# A nanobody and a loop leucine on a prolyl isomerase

Let's begin with a leucine. It sat in a loop of our target, a peptidyl-prolyl cis-trans isomerase from Prolixibacteraceae, and a 126-residue nanobody gathered its first two binding loops, CDR1 and CDR2, around it. Every structure and binding effect here was inferred by computation, not measured.

Here is the target: MKKILKGMFVLISAVGFFACSDGIDYEKLRRNELALLDEYIAAKHPGAEETKSGLYYFNEPGTGEGDTIKLGDEVQIYYATWVLKRNEDKELDSVLVDQSSGYLSGHRYEPLEFIAGAGGTIAGLEEGVTYMQPGTKSRLVINSELAYGQSGSGGVGMFQTVLMEVEIYKVIPLEVPEEE

And the starting nanobody: QVQLVESGGGLVQAGGSLRLSCAASGRTENVYIMGWYRQAPGKQRELVAAISLSDIIDYGDFVKGRFTISRGNAKNTVYLQMNSLSVEDTAVYYCAAREVVPRSGGSRTYIRNLYWGQGTQVTVSS

Predicted complex (target, then binder):
């Protein structure tokens, strides 16, 4: 009786090993991402708190006038995007993976255009712009659930936090008819 | 293409509550934002609340935490819970849906359609 229970327990443990041997431990990748994100925030933005969604945003000081961007507004931005990583010395680092043409060289060529809330870009960016006013600039720290997720995209791998610098160039508000 | 049907309006005393609902039907696959606007006599139509498919929410400044927008089960239904109503909230409330469709042929431009319900009257008496 005891020997049979030990055999059954070992077989149950072997099933657990098969699950662990499926190649990719997604939960570990996610935990590693969040640990790196926490380290980055503690180092670069001590005391910062995330929004309800898990987004961090840091609006630059200045005088934005008018209302914040609303859902349905057409938004044109200049931006740069980095992936949060560690360098060869295991220190915090970031790798540029995208930008609006010429942005980091000081040029403002073609902006990125999207409709706020229409799903045309990553969720963290769509949320982030709703905290901004026309003509302002912000930095966003966007964990993978609000960015490119498990699949990644382009230069962004599985479960990677992205950093964005976002400059609002133009906002075209949603038109609302006066009467019918 | 998109039809919107509101319900839940009516007469209520100041301090009271109402819950509005709106159901969208028809070709709704490109409807990304739904919400509520209102129009009082002699005033322009103004945003009350809007919600995206990713649950980003906008409220009009006058809401001040009194109203809550929410979506139904993954369906084309939105609700507006209105609490602490005052006479100033008296208006026709319109459900709205925004459709966003890329133009064909590799263009980066969009067709932006805005659909309205018939409106539901909310009247707050003192």
């Amino acid at each position: 009786m005891k020997k049979i229970l030990k055999g059954m327990f070992v077989l149950i443990s072997a099933v657990g090993f098969f699950a662990c041997s499926d190649g990719i431990d997604y939960e570990k990748l996610r935990r590693n991402e969040l640990a790196l994100l926490d380290e980055y925030i503690a180092a670069k933005h001590p005391g910062a708190e995330e929004t309800k969604s898990g987004l961090y945003y840091f609006n630059e000081p200045g005088t934005g006038e008018g209302d914040t961007i609303k859902l349905g507004d057409e938004v044109q931005i200049y931006y740069a995007t980095w992936v949060l990583k560690r360098n060869e010395d295991k220190e915090l680092d970031s790798v540029l993976v995208d930008q609006s043409s010429g942005y980091l060289s000081g040029h403002r060529y073609e902006p990125l255009e999207f409709i706020a809330g229409a799903g045309g870009t990553i969720a963290g960016l769509e949320e982030g712009v709703t905290y901004m006013q026309p003509g302002t600039k912000s930095r966003l720290v966007i964990n993978s659930e609000l960015a490119y997720g498990q699949s990644g995209s382009g230069g962004v791998g599985m479960f990677q936090t992205v950093l964005m610098e976002v400059e609002i160039y133009k906002v075209i508000p949603l038109e609302v008819p006066e009467e019918e | 293409q998109v039809q919107l049907v509101e319900s839940g309006g009516g007469l209520v005393q100041a301090g009271g509550s109402l819950r509005l609902s709106c159901a969208a039907s028809g070709r709704t696959e490109n409807v990304y934002i739904m919400g509520w606007y209102r129009q009082a006599p002699g005033k322009q139509r103004e945003l009350v609340a809007a919600i995206s498919l990713s649950d980003i929410i906008d409220y009009g400044d006058f809401v001040k935490g009194r109203f809550t927008i929410s979506r139904g089960n993954a369906k084309n239904t939105v609700y507006l819970q209105m609490n602490s109503l005052s006479v100033e909230d008296t208006a026709v409330y319109y459900c709205a849906a925004r459709e966003v469709v890329p133009r064909s042929g590799g263009s980066r431009t969009y067709i932006r359609n805005l659909y309205w319900g018939q409106g539901t009257q909310v009247t707050v008496s003192s």

Numbering runs sequentially along each chain rather than by an antibody scheme, and our leucine is the target's Leu71. Beyond it, the binder's CDR3 met target Ile115, Ala118 and Leu174, while its framework reached Val176 and Glu178. Each round compared one mutation with the running best, initially the starting design.

## Valine 100 to tryptophan

On a quick pass, valine 100 to tryptophan was predicted to hurt binding badly. This CDR3 valine had rested against target Ile115 and Ala118, but with tryptophan the binder could not be placed reliably. The large indole probably needed more room than that patch offered, and valine stayed.

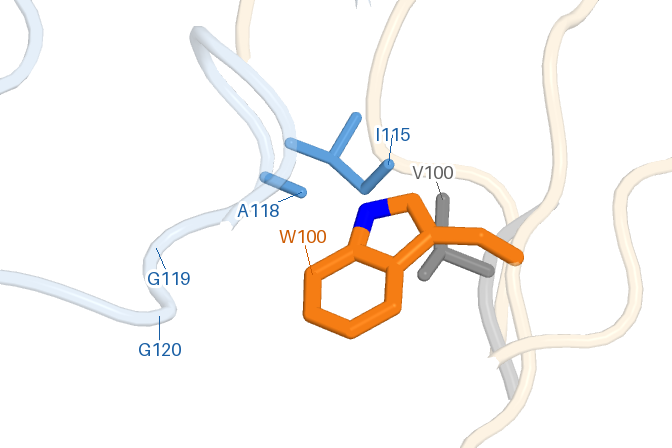
Valine 100 to tryptophan, with the old side chain gray, the new one orange, and target residues including Ile115 and Ala118 blue. Each close-up shows one of several predicted models, with close polar atoms joined by dashes; the text counts only contacts that most of the models share.

## Isoleucine 33 to histidine

Isoleucine 33 to histidine made the modelled nanobody bind far worse. The isoleucine, in CDR1, had lain against target Leu71 and Gly117, whereas the variant had no dependable binding arrangement. A flat, polar ring may have matched that surface poorly. Isoleucine remained.

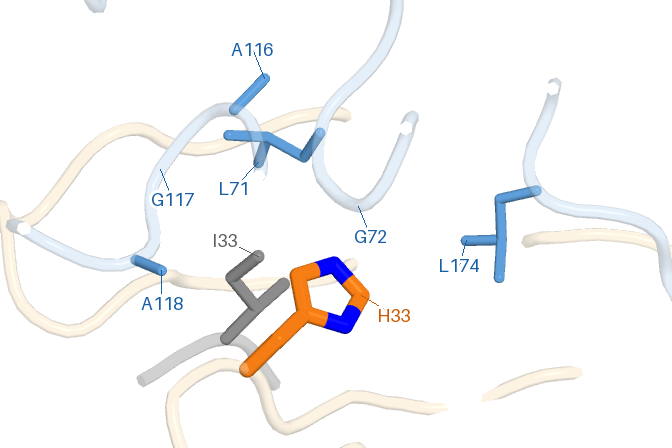
Isoleucine 33 to histidine, near target Leu71 and Gly117.

## Tyrosine 110 to histidine

The calculation for tyrosine 110 to histidine suggested essentially unchanged binding. This CDR3 tyrosine had only grazed target Glu113, and histidine made no lasting contact, so there was apparently little to lose. The running best kept tyrosine.

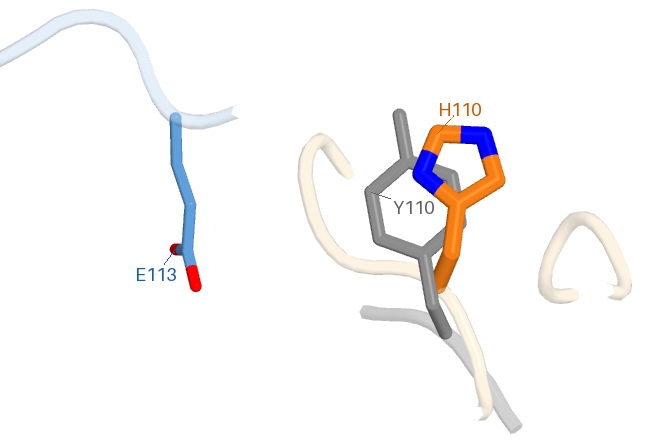
Tyrosine 110 to histidine, beside target Glu113.

## Isoleucine 51 to tryptophan

In the prediction, isoleucine 51 to tryptophan rendered the binder much less sticky. This CDR2 residue had hardly reached target Leu71, yet tryptophan left no convincing complex. So slight a contact doesn't explain that, though the added bulk might have distorted the loop. The mutation was dropped.

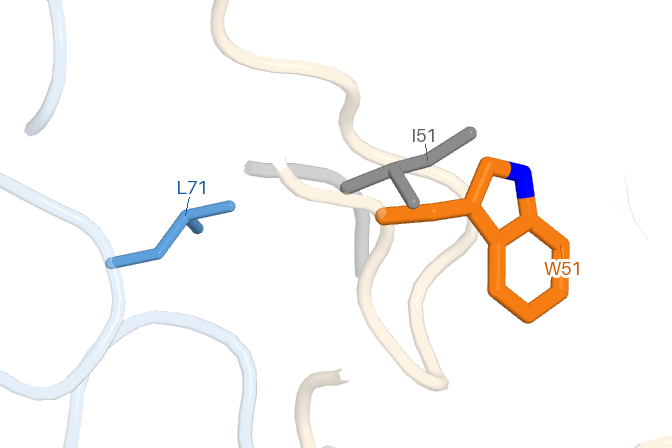
Isoleucine 51 to tryptophan, with target Leu71.

## Serine 52 to histidine

Serine 52 to histidine seemed to do heavy damage to computed binding. The small CDR2 serine had nestled against target Leu71 and Gly117, and with histidine the binder's placement became uncertain. Crowding was a plausible cause, and serine stayed.

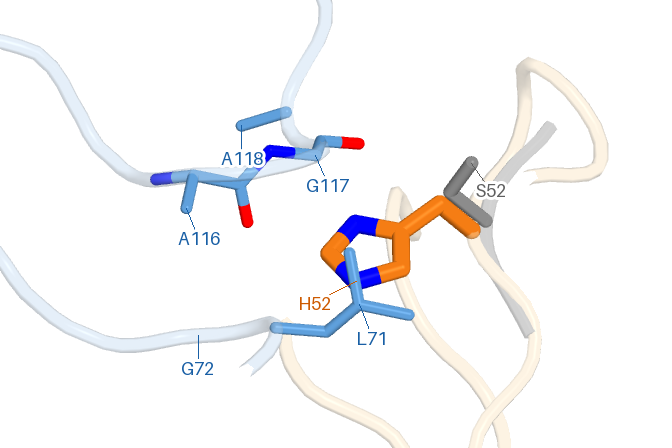
Serine 52 to histidine, laid onto the earlier design's pose, near target Leu71 and Gly117.

## Aspartate 58 to alanine

With aspartate 58 to alanine, the nanobody was expected to bind far worse. The CDR2 aspartate had touched target Lys70 and Leu71 and hydrogen-bonded to the Leu71 backbone. Alanine's methyl group cannot make that bond, and the variant found no reliable position, suggesting that an anchor had gone. Aspartate was retained.

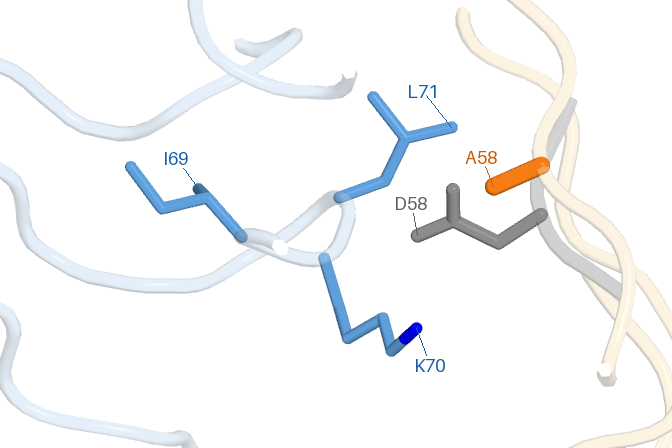
Aspartate 58 to alanine, beside target Ile69, Lys70 and Leu71.

## Tyrosine 32 to lysine

Modelling tyrosine 32 to lysine suggested far better binding. Both side chains leaned from CDR1 onto target Ala118, so the contacts don't account for the gain. A positive charge might have suited this acidic target, but that is conjecture. Lys32 entered the running best.

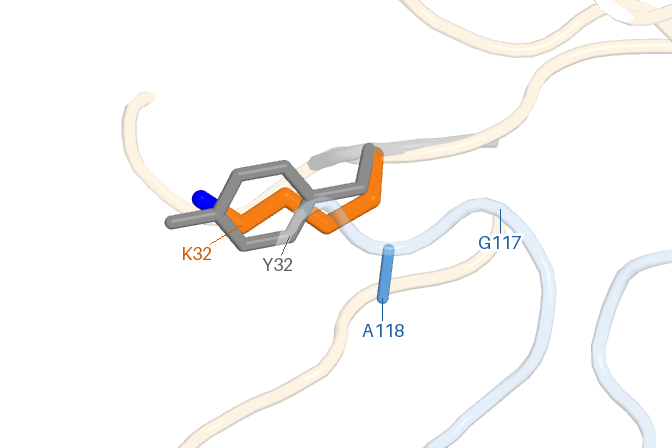
Tyrosine 32 to lysine, near target Gly117 and Ala118.

## Aspartate 58 to glutamate

Aspartate 58 to glutamate left the binder's predicted stickiness about the same. Glutamate preserved the contacts with target Lys70 and Leu71, including the backbone hydrogen bond, although binder Ser52 slipped off Leu71. Think back to alanine: the carboxylate appeared to matter more than its exact reach. Aspartate stayed.

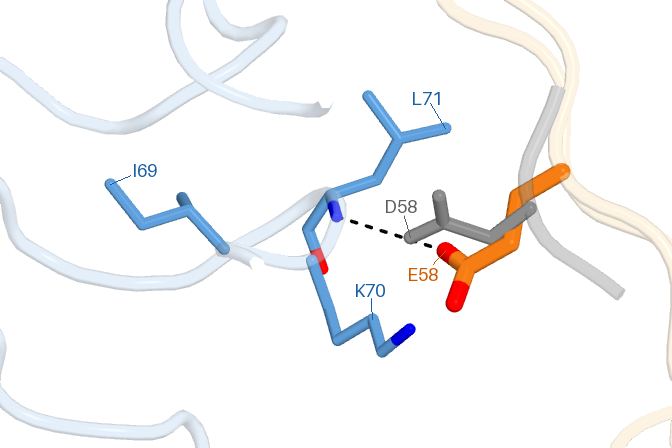
Aspartate 58 to glutamate, beside target Ile69, Lys70 and Leu71.

## Arginine 112 to tyrosine

Arginine 112 to tyrosine seemed to hurt modelled binding. In the running best, this CDR3 arginine hydrogen-bonded to the backbones of target Gly72 and Ile172 and lay along Ile115 and Leu174. Tyrosine kept only Ile115, and the binder shifted. Its Ala50 met target Leu71 and its Trp116 met Pro177, while its Tyr110 left Ile115.

Arginine can donate hydrogen bonds to several carbonyls at once, and the new contacts presumably could not replace that bridge. Arginine remained.

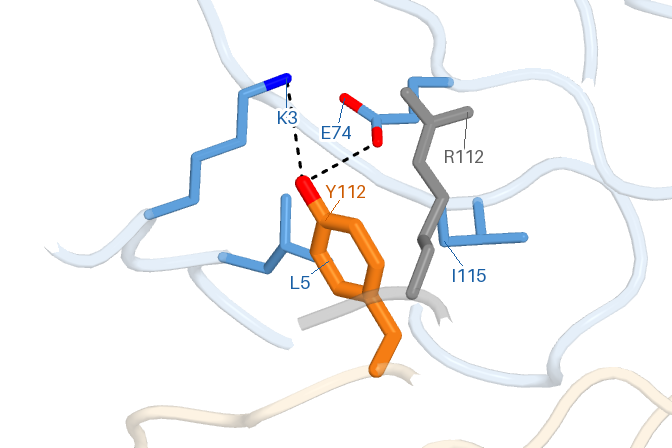
Arginine 112 to tyrosine, with the old binder laid onto the new pose, near target Glu74 and Ile115.

## Isoleucine 33 to leucine

Isoleucine 33 to leucine made the nanobody bind far worse in the calculation, although leucine still touched target Leu71 and Gly117. Elsewhere, binder Arg112 gained a salt bridge to target Glu74 but lost its bond to Ile172. Binder Trp116 reached Pro177, and binder Gln44 let go of Glu178. Moving a side-chain branch may have subtly reseated the whole nanobody. Isoleucine stayed.

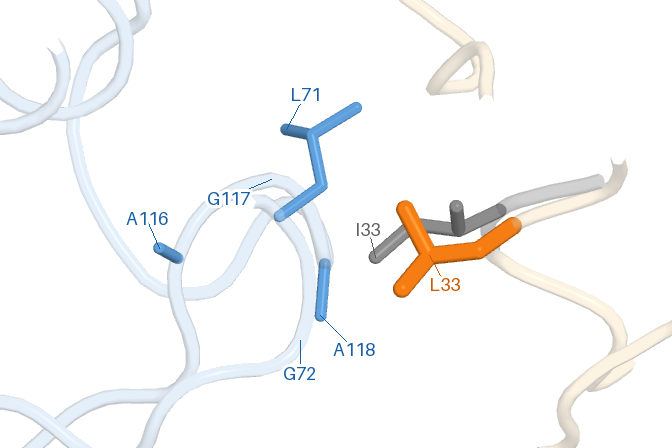
Isoleucine 33 to leucine, near target Leu71 and Gly117.

## Isoleucine 33 to valine

The prediction for isoleucine 33 to valine pointed to much poorer binding. Valine also preserved the contacts with target Leu71 and Gly117, and again binder Gln44 lost Glu178 while binder Trp116 gained Pro177. Valine shares isoleucine's branching and leucine shares its size, so this position seemed to need both. Isoleucine was kept.

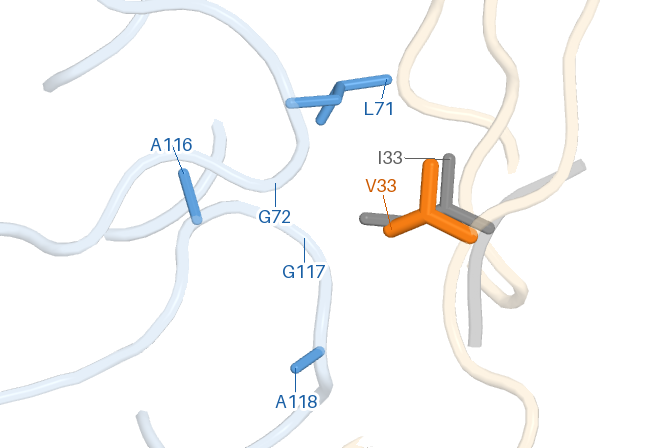
Isoleucine 33 to valine, near target Leu71 and Gly117.

## Isoleucine 56 to leucine

Isoleucine 56 to leucine rendered the modelled binder stickier. Either residue reached from CDR2 to target Leu71 and the helical Glu126 and Glu127. Binder Gln44 lost its packing against Glu178, as did binder Ser52 against Leu71, so the contacts offered no clear explanation. Perhaps leucine's shape fitted better between loop and helix. Leu56 joined Lys32 in the running best.

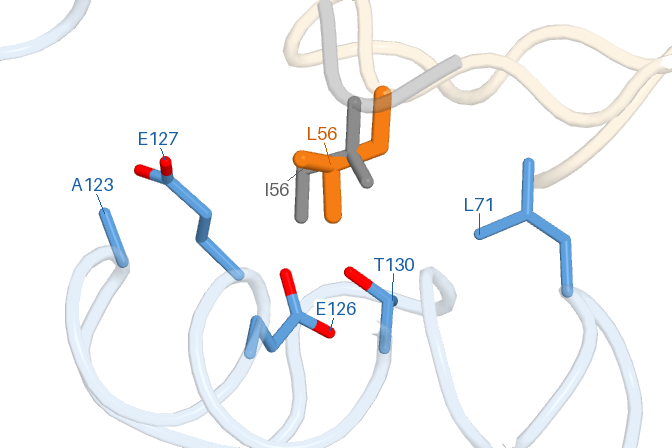
Isoleucine 56 to leucine, among target Leu71, Glu126 and Glu127.

## Isoleucine 57 to leucine

Next door, isoleucine 57 to leucine was predicted to hurt binding. Both residues merely brushed target Leu71, leaving the cause unclear, though an effect on the shape of CDR2 was possible. The running best was unchanged.

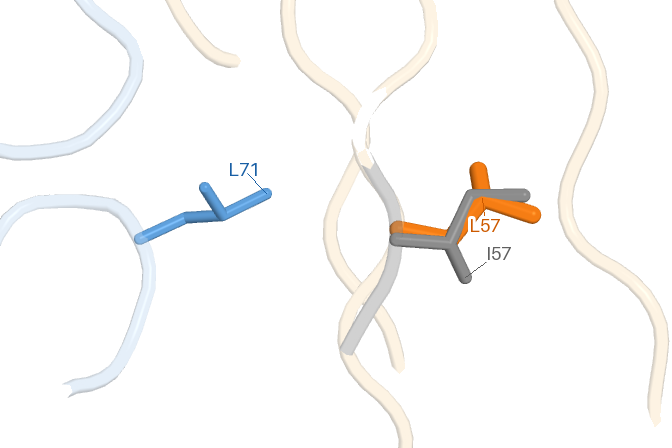
Isoleucine 57 to leucine, with target Leu71.

## Arginine 98 to leucine

Arginine 98 to leucine made the nanobody bind better, as computed. The CDR3 arginine had hydrogen-bonded to the target's Leu71 backbone and rested on Leu174. Leucine gave up that bond, kept Leu174 and added Gly72, while the binder's framework Gln39 gained a hydrogen bond to the target's Glu178 backbone. A nonpolar side chain may have been cheaper to bury here than a charged one. Leu98 was carried forward.

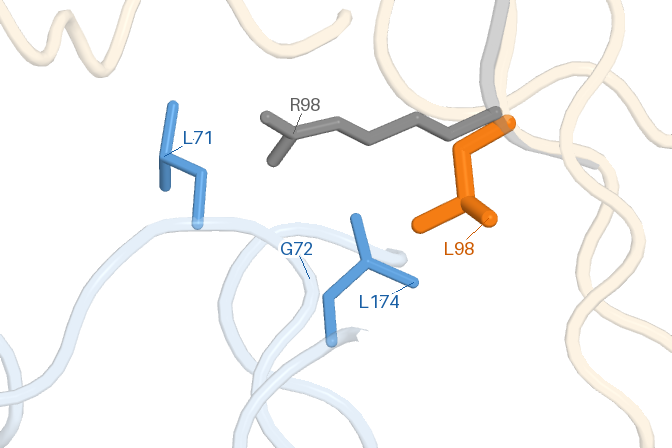
Arginine 98 to leucine, near target Leu71, Gly72 and Leu174.

## Serine 52 to glycine

Modelling serine 52 to glycine suggested little change in binding. Serine had sat against target Gly117, whereas glycine only skimmed it and Leu71. However, binder Leu53 gained a backbone-to-backbone hydrogen bond with Gly117 and contacts with Ala118 and Gly119, which plausibly offset the loss. Serine stayed.

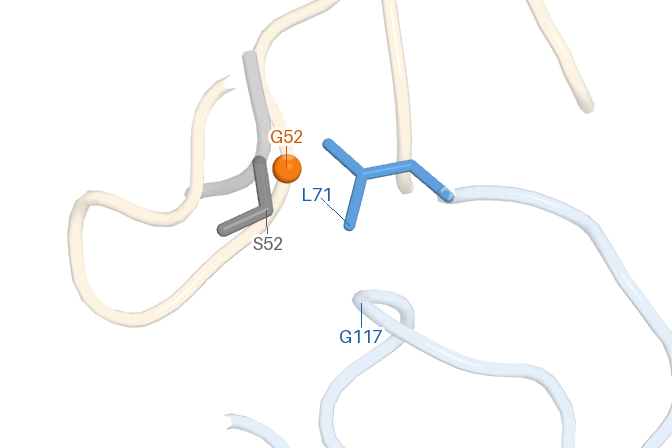
Serine 52 to glycine, near target Leu71 and Gly117.

## What this target wanted from a binder

The best design in the series combined tyrosine 32 to lysine, isoleucine 56 to leucine and arginine 98 to leucine. It ranked far above the start, with a confidently predicted interface.

Its sequence was: QVQLVESGGGLVQAGGSLRLSCAASGRTENVKIMGWYRQAPGKQRELVAAISLSDLIDYGDFVKGRFTISRGNAKNTVYLQMNSLSVEDTAVYYCAALEVVPRSGGSRTYIRNLYWGQGTQVTVSS

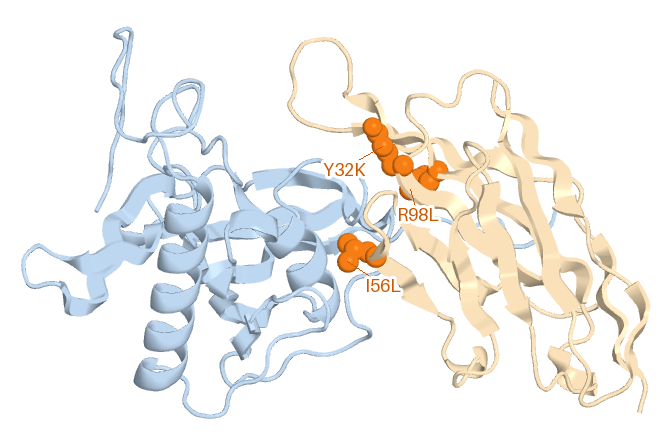
The whole final complex, with the target pale blue, the binder pale orange, and side chains that differ from the start as orange spheres.

So what should you take away? Around target Leu71, the predictions favored precisely shaped nonpolar side chains on the binder, isoleucine at 33 and leucine at 56, with a carboxylate at 58 to hold the target's backbone. Beside target Gly117 and Ala118, they favored a small residue at 52, valine at 100, and lysine over tyrosine at 32.

Toward target Leu174, they preferred leucine at 98 but arginine at 112, where it bridged the backbones of Gly72 and Ile172. The binder's framework extended the modelled interface, with Tyr37, Arg45 and Trp116 on target Val176, although those positions were never varied.

The predictions argued against bulky rings at binder positions 51, 52 and 100, and against removing the hydrogen-bonding groups at 58 and 112. They also cautioned against treating similar side chains as interchangeable, since the same isoleucine to leucine mutation improved predicted binding at 56, weakened it at 57 and weakened it greatly at 33.